# Substitutions in a nanobody designed against NifZ

The starting design is a 123-residue nanobody modelled against the nitrogen fixation protein NifZ from Pseudomonadota.

Target sequence: MDIAQLQPGDMVFAAEDIISDGEVPGYPQGTLIAAAGTRGVLINTGHYEEYPDDEFYLVRFEKVSGDLGFPVGCWPDELRTEVTP

Starting design: QVQLVESGGGVVQPGRSLRLSCAASGFTDIYVALGWYRQAPGKQRELVASILVLNGITNYADSVKGRFTISRDNSKNTMYLQMNSLKPEDTAVYYCARLLVVARLRPGDPNYWGQGTQVTVSS

Structure prediction before any mutation:
């Protein structure tokens, strides 16, 4: 399945370790947001004013506790629609 | 242009309450977070609370859960932090922020910060 075909509520997976570069709420710079393969839920897609041509995916990743984390903006190359074999 | 202006700081006794306000304007993106951060002398800036503009999902630092509440009034473009049961360790400069919430930042400086408002909790 192509990531561009996803809808809000669909399951996605981290394609790689997702590390915070900055001030994502709850994730200080350099911390692990989601290890490769971590399951998440797509909340929405969109673009920012600062990056009008770049579509992003807003995802809540499952934490180790089983709860969903605060929404994190992911670029398409950071996500996969299937667990990597 | 994004503008963030904090108000409501002050000096209060332990156990009392304060309500901080952040007038947040100059952006239309709903896929951003508004947040309160604080920095005490000699310490790193830390998240206190955040709220996603799109749908109101919130996050709190463990140290303030149950005592602080973040909220937003969409009609006034104003974010609030209700701080109850204040403790001396809550003493800090409190900053309002607008954050893109992306894990991997693109070049530039896409996040915005206010100038801060002092909160002092002491006898």
């Amino acid at each position: 399945m192509d990531i561009a075909q996803l809808q809000p509520g669909d399951m996605v997976f981290a394609a790689e370790d997702i590390i915070s570069d900055g001030e994502v709420p709850g994730y200080p710079q350099g911390t692990l947001i989601a290890a490769a393969g971590t399951r998440g839920v797509l909340i929405n897609t969109g673009h920012y004013e600062e990056y009008p041509d770049d579509e992003f995916y807003l995802v809540r990743f499952e934490k180790v506790s089983g709860d969903l984390g605060f929404p994190v903006g992911c670029w398409p190359d950071e996500l996969r629609t299937e667990v990597t074999p | 242009q994004v503008q963030l202006v904090e108000s409501g700081g002050g000096v209060v006794q332990p156990g009392r309450s304060l309500r901080l306000s952040c007038a947040a304007s100059g952006f239309t993106d709903i896929y951003v977070a508004l947040g309160w951060y604080r920095q005490a002398p000699g310490k790193q800036r830390e998240l206190v609370a955040s709220i996603l503009v799109l749908n109101g999902i919130t996050n709190y630092a463990d140290s303030v859960k149950g005592r602080f509440t973040i909220s937003r009034d969409n009609s006034k473009n104003t974010m609030y932090l209700q701080m109850n049961s204040l403790k001396p360790e809550d003493t800090a400069v409190y900053y309002c922020a607008r954050l893109l919430v992306v894990a991997r930042l693109r070049p530039g400086d896409p996040n915005y910060w206010g100038q801060g408002t002092q909160v002092t909790v002491s006898s």

Numbering runs sequentially along each chain and follows no antibody scheme. The binder's CDR3 forms backbone hydrogen bonds with target Asp21 and Gly73, while its Arg104 pairs with target Glu16 and Asp77. CDR1 lies against the target surface around Tyr48, and CDR2 covers target Pro25, Phe70 and Pro71. Framework Arg45 adds a salt bridge to target Glu23. All structures and binding effects here are model predictions, and experiments might show otherwise.

Each variant is compared with the reference, the best design so far.

## 1. D29N and R104Y

Together, D29N and R104Y are predicted to be severely damaging. In the reference, binder Asp29 hydrogen-bonds to the backbone of target Glu49, and Arg104 forms salt bridges with target Glu16 and Asp77. Tyrosine cannot replace that charge pairing, but the variant has no reliable placement and neither substitution can be singled out.

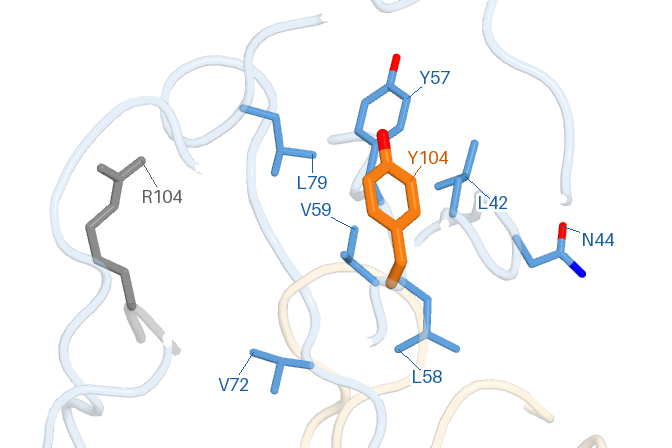
R104Y is overlaid on the earlier design's pose near target Asn44, Leu58 and Val72, with the old side chain gray, the new one orange and target residues blue. Each close-up shows one of several predicted models, with close polar atoms joined by dashes; only those that persist from model to model count as bonds in the text.

## 2. G108D

G108D is predicted to be tolerated, without a gain that would change the reference. Neither glycine nor aspartate at this CDR3 position touches the target consistently, which probably explains why the added charge matters little.

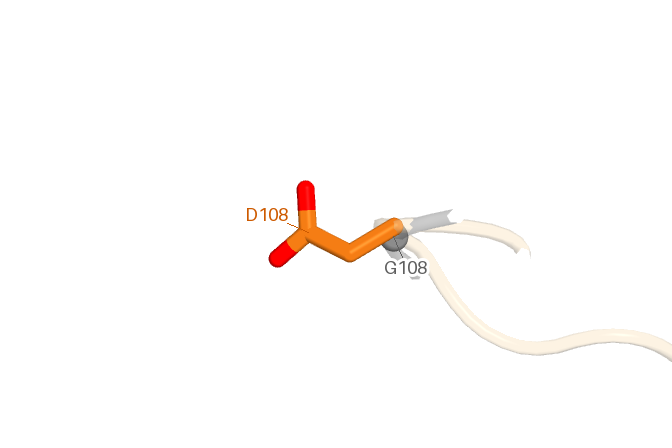
G108D is shown with no target residue near enough to draw.

## 3. I57V

The calculation is indifferent to I57V, which is not retained. Ile57 in CDR2 rests against target Arg60, Phe70 and Pro71, whereas the shorter valine reaches only Phe70. The other contacts therefore seem to contribute little.

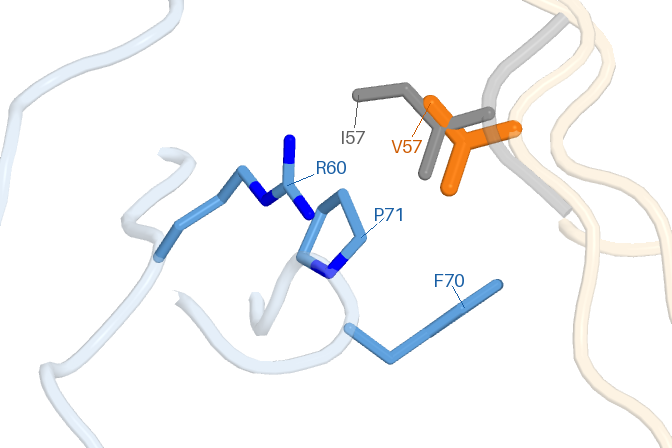
I57V appears beside target Arg60, Phe70 and Pro71.

## 4. L52T and V101F

Combining L52T with V101F is predicted to destabilize the complex greatly. Binder Leu52 originally touches target Pro71, and Val101 meets target Pro25 while bonding to the Gly73 backbone. Threonine offers less nonpolar surface and phenylalanine may crowd the backbone pairing, but the variant's placement is too uncertain to confirm either idea.

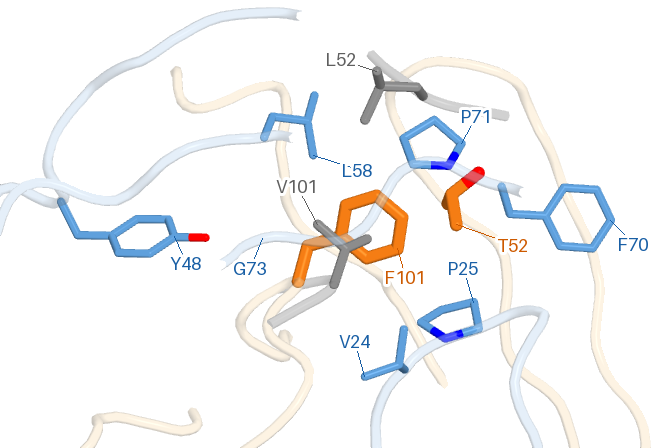
V101F and L52T are drawn with target Pro25, Phe70, Pro71 and Gly73.

## 5. L52Y and R106V

L52Y with R106V is strongly disfavored by the calculation. It puts a bulky ring where CDR2 meets target Pro71 and shortens a CDR3 side chain that lies along target Tyr51 and Trp75. Crowding and lost coverage are both plausible, although no dependable arrangement emerges to distinguish them.

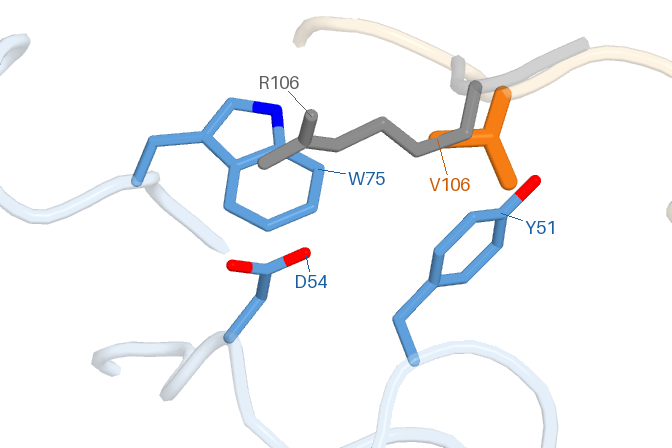
R106V is shown with target Tyr51, Asp54 and Trp75.

## 6. D29R and R104N

The pair D29R and R104N is predicted to be highly damaging, and the binder's position becomes uncertain. Arginine in CDR1 might complement target Glu49 and Glu50, but asparagine in CDR3 cannot form salt bridges with target Glu16 and Asp77. Loss of binder Arg104 is a suspect, as in variant 1, though both variants also replace Asp29.

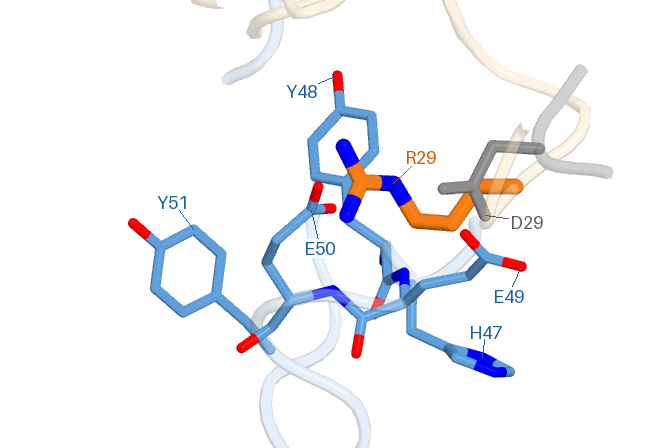
D29R is overlaid on the earlier design's pose beside target Tyr48, Glu49 and Glu50.

## 7. V102Y

V102Y is predicted to be neutral, so valine stays. The CDR3 tyrosine touches target Tyr48, Gly73 and Trp75, just as valine does, and binder Asp109 gains a hydrogen bond to target Tyr51. In this background, a ring apparently fits without offering an advantage.

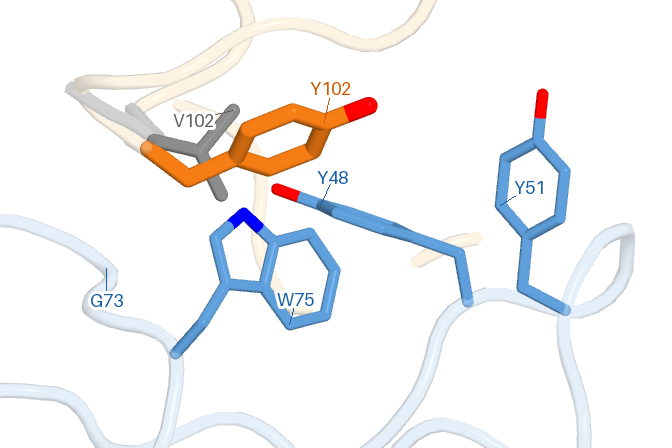
V102Y sits among target Tyr48, Tyr51, Gly73 and Trp75.

## 8. A33L and R106M

A33L and R106M are jointly predicted to be tolerated, leaving the reference unchanged. Leucine in CDR1 reaches target Pro25 as well as Phe70. Methionine in CDR3 still lies against target Tyr51 and Trp75, though the backbone hydrogen bond to Tyr51 disappears. A long side chain may thus serve here without a charge.

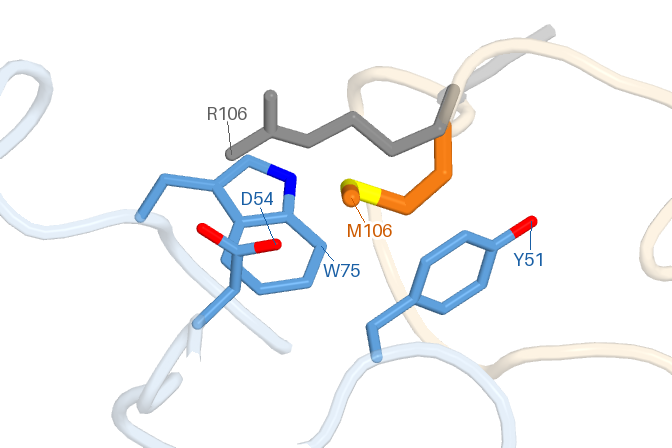
R106M is drawn alongside target Tyr51, Asp54 and Trp75.

## 9. Y31F and G108D

Y31F with G108D is predicted to be advantageous, and this variant becomes the reference. Binder Phe31 keeps the backbone hydrogen bond to target Tyr48 and stays against Asn44 and Gly46, exchanging Phe56 for Thr45. Binder Asp108 only grazes target Tyr51. Since G108D alone is neutral, Y31F is the likelier contributor, perhaps because a ring without a hydroxyl is easier to bury here.

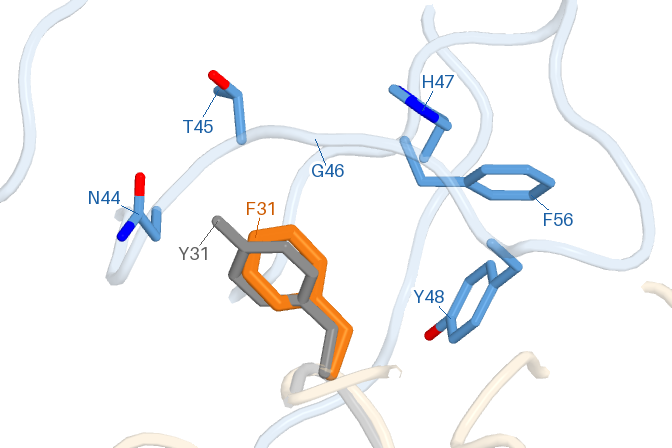
Y31F is shown against target Asn44, Thr45, Gly46, Tyr48 and Phe56.

## 10. L100P and V102F

The calculation neither favors nor disfavors L100P with V102F, and neither is kept. Proline gives up the CDR3 leucine's contacts with target Tyr48 and Glu50, while binder Phe102 meets target Phe56, Gly73 and Trp75. CDR1 loses hydrogen bonds to target Glu49 but gains other contacts, so the changes may offset each other.

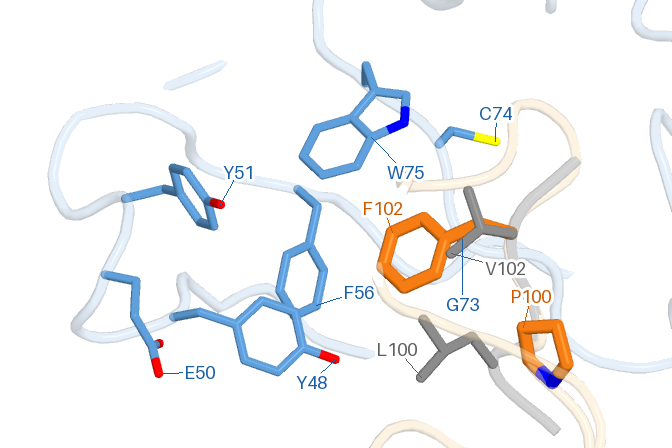
V102F and L100P appear with target Tyr48, Glu50, Phe56 and Trp75.

## 11. L52I and L105G

L52I plus L105G is predicted to destabilize the complex. Isoleucine in CDR2 touches target Phe70 in addition to Pro71. Glycine in CDR3 preserves the backbone hydrogen bond to target Asp21 but loses the leucine's packing there. That loss, or greater loop flexibility, could be responsible, although the two substitutions are not separated.

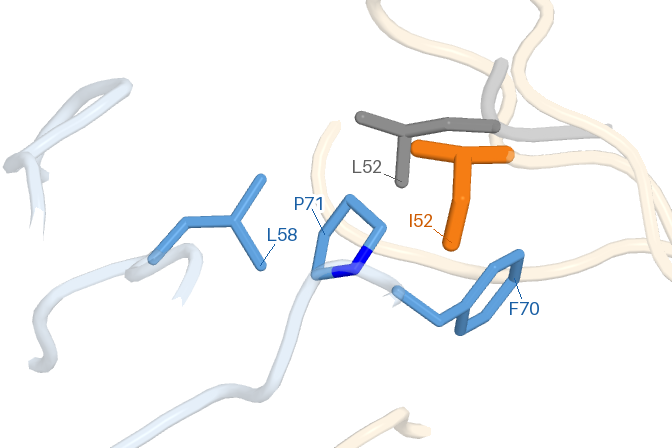
L52I is drawn near target Leu58, Phe70 and Pro71.

## 12. L100H and V102D

Introducing L100H and V102D is predicted to be tolerated, and the reference stands. Binder His100 leaves target Tyr48 and merely brushes Val24 and Pro25. Binder Asp102 remains against target Phe56 and hydrogen-bonds to Tyr48, which may compensate for placing a charge among aromatic rings.

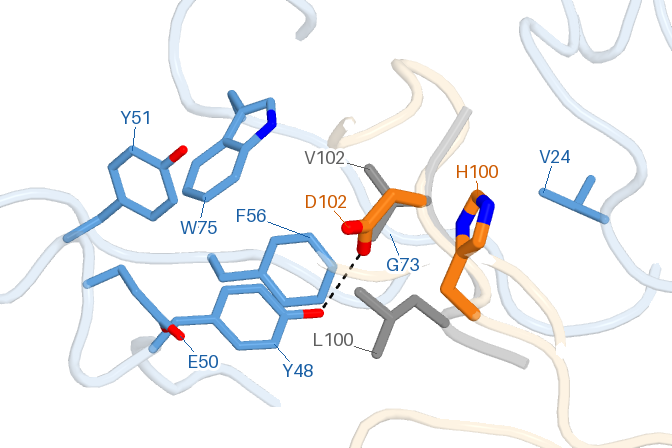
V102D and L100H are shown with target Val24, Tyr48, Phe56 and Trp75.

## 13. N59I

N59I leaves predicted stability essentially unchanged and is not adopted. The CDR2 isoleucine extends beyond target Phe70 to Pro25 and Gly26. Meanwhile, binder Ala33 and Ser50 lose touch with Phe70, suggesting that packing is simply redistributed.

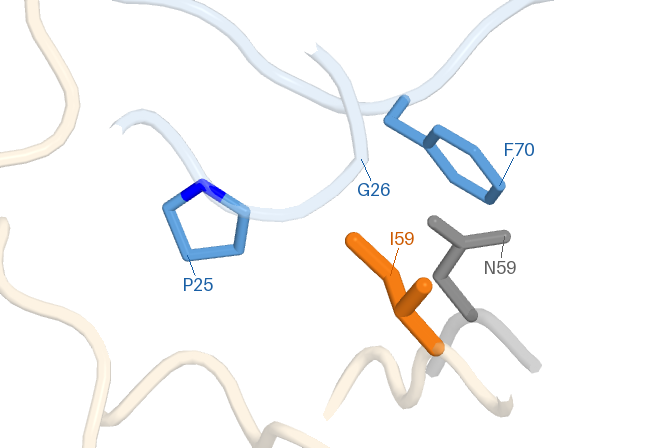
N59I lies beside target Pro25, Gly26 and Phe70.

## 14. L105R and D109Y

The calculation favors L105R with D109Y, and both enter the reference. Binder Arg105 retains the backbone hydrogen bond to target Asp21, reaches Gly22 and bonds to the Glu23 backbone. Binder Tyr109 settles against target Tyr48, Glu50 and Tyr51, where aspartate has no lasting contact.

Both CDR3 substitutions extend the interface and make the binder more positive against an acidic surface. Either could account for the gain, which comes despite a lost salt bridge between binder Arg98 and target Glu50.

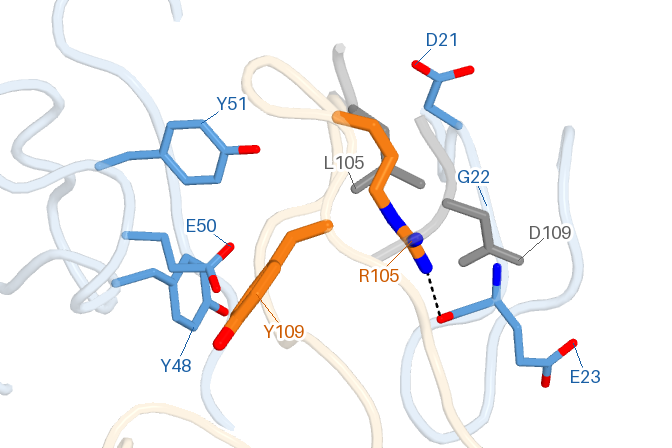
L105R and D109Y are drawn with target Asp21, Gly22, Glu23, Tyr48, Glu50 and Tyr51.

## 15. F31E and S50R

F31E together with S50R is predicted to be very damaging. Binder Glu31 keeps the backbone hydrogen bond to target Tyr48 but abandons Asn44, Thr45 and Gly46. In CDR2, Arg50 retains target Pro25 and loses Phe70. Both substitutions bring charge onto largely uncharged surfaces, where the cost of shedding water may go unrepaid.

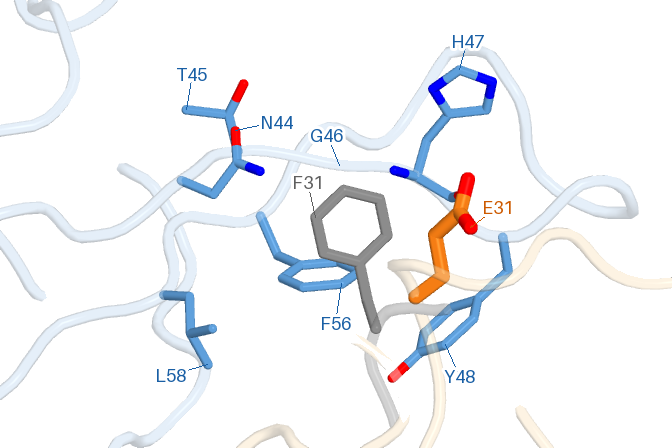
F31E appears with target Asn44, Thr45, Gly46, His47, Tyr48 and Phe56.

## 16. N59I

On the updated reference, N59I is again predicted to be neutral and is left out. Isoleucine adds target Pro25 to the existing Phe70 contact, while binder Ala33, Leu52 and Ile57 each lose some packing. As in variant 13, the local gain seems to come at the neighbors' expense.

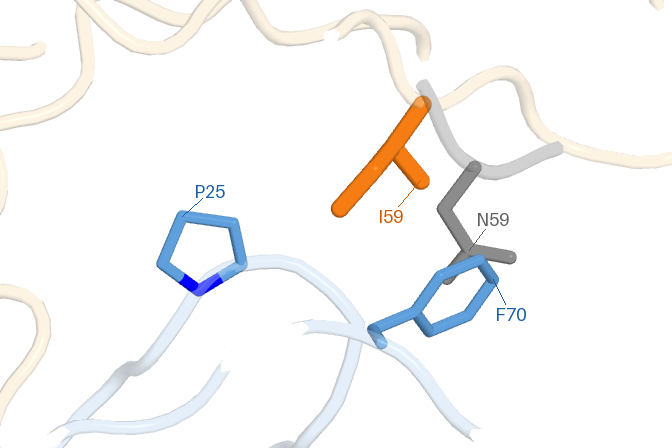
N59I is shown next to target Pro25 and Phe70.

## 17. T28K and F31T

T28K and F31T together are predicted to destabilize the complex sharply. Binder Thr28 hydrogen-bonds to target Glu49, whereas lysine finds no stable partner despite its complementary charge. Binder Thr31 loses contact with target Asn44 and Thr45, along with the backbone hydrogen bond to Tyr48. With variant 15, this suggests that the CDR1 ring matters, although neither variant isolates it.

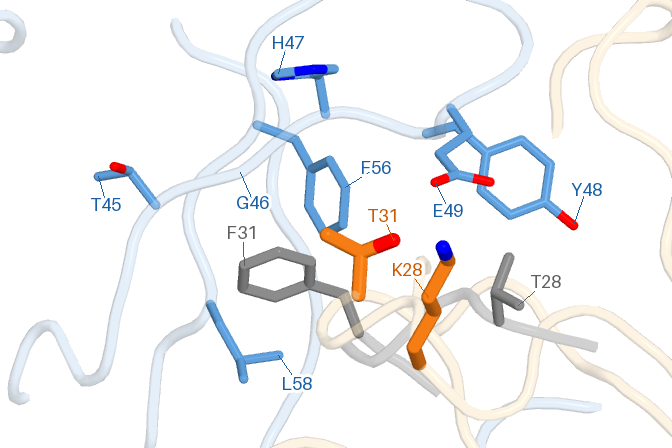
F31T and T28K are drawn near target Gly46, His47, Tyr48, Glu49 and Phe56.

## 18. L100I

L100I is predicted to stabilize the complex and is carried into the reference. Both isomers touch target Tyr48, and binder Val101 loses its contact with target Leu58, so the contacts do not explain the gain. Branching closer to the backbone might suit the local CDR3 conformation.

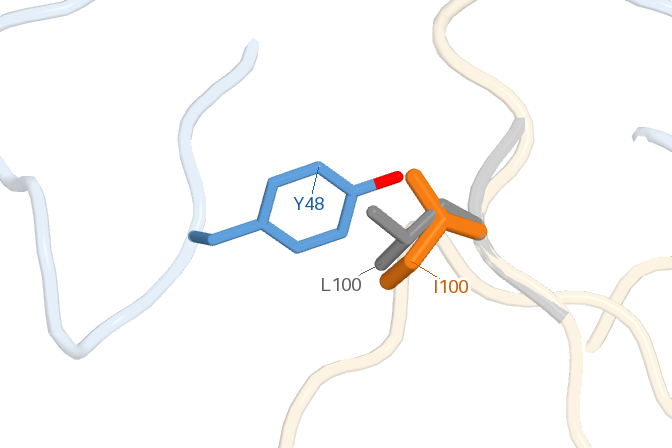
L100I is shown beside target Tyr48.

## 19. V102F

V102F is disfavored by the calculation. Phenylalanine meets the same target residues as valine: Tyr48, Phe56, Gly73 and Trp75. However, hydrogen bonds from binder Val101 to target Tyr48 and from binder Arg105 to target Glu23 disappear. Rings at this position are tolerated in variants 7 and 10, so any strain from the extra bulk probably depends on the surrounding loop sequence.

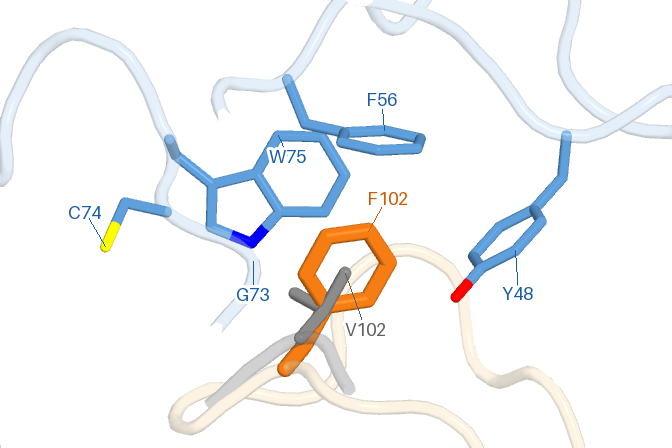
V102F sits among target Tyr48, Phe56, Gly73 and Trp75.

## The resulting design and the preferences of NifZ

Variant 18 is the best design overall and is predicted to be far more favorable than the starting nanobody, with a confidently modelled interface. It carries Y31F, L100I, L105R, G108D and D109Y.

Final design: QVQLVESGGGVVQPGRSLRLSCAASGFTDIFVALGWYRQAPGKQRELVASILVLNGITNYADSVKGRFTISRDNSKNTMYLQMNSLKPEDTAVYYCARLIVVARRRPDYPNYWGQGTQVTVSS

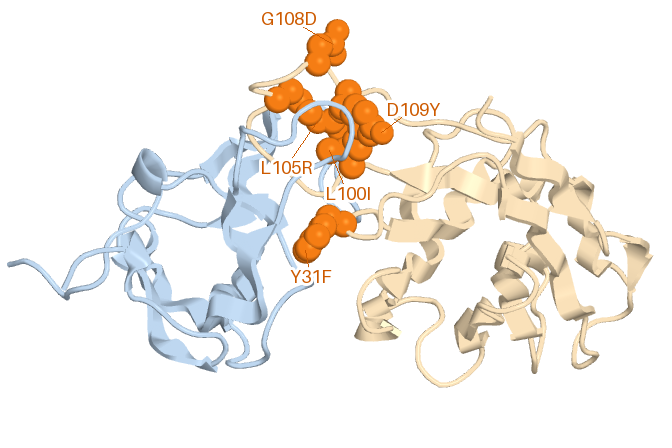
The final complex shows the target in pale blue and the binder in pale orange, with side chains that differ from the start as orange spheres.

The predictions favor a binder that surrounds target Tyr48 with aromatic and aliphatic side chains: phenylalanine at binder position 31, isoleucine at 100, a compact valine at 102 and tyrosine at 109. The favored designs keep the backbones of binder Val101 and Ala103 paired with target Gly73, and nonpolar residues over target Pro25, Phe70 and Pro71. Arginine suits the acidic regions, with binder Arg104 facing target Glu16 and Asp77, and binder Arg45 and Arg105 meeting the target loop from Asp21 to Glu23. Support for Arg105 and Tyr109 applies to them as a pair.

Extra packing at binder position 59 brings no predicted benefit, and a larger side chain at 102 can be costly. On the evidence of paired substitutions only, the predictions also argue against replacing the ring at binder position 31 with a small or charged group, removing Arg104 along with Asp29, placing glycine at 105, or disturbing Leu52 together with CDR3.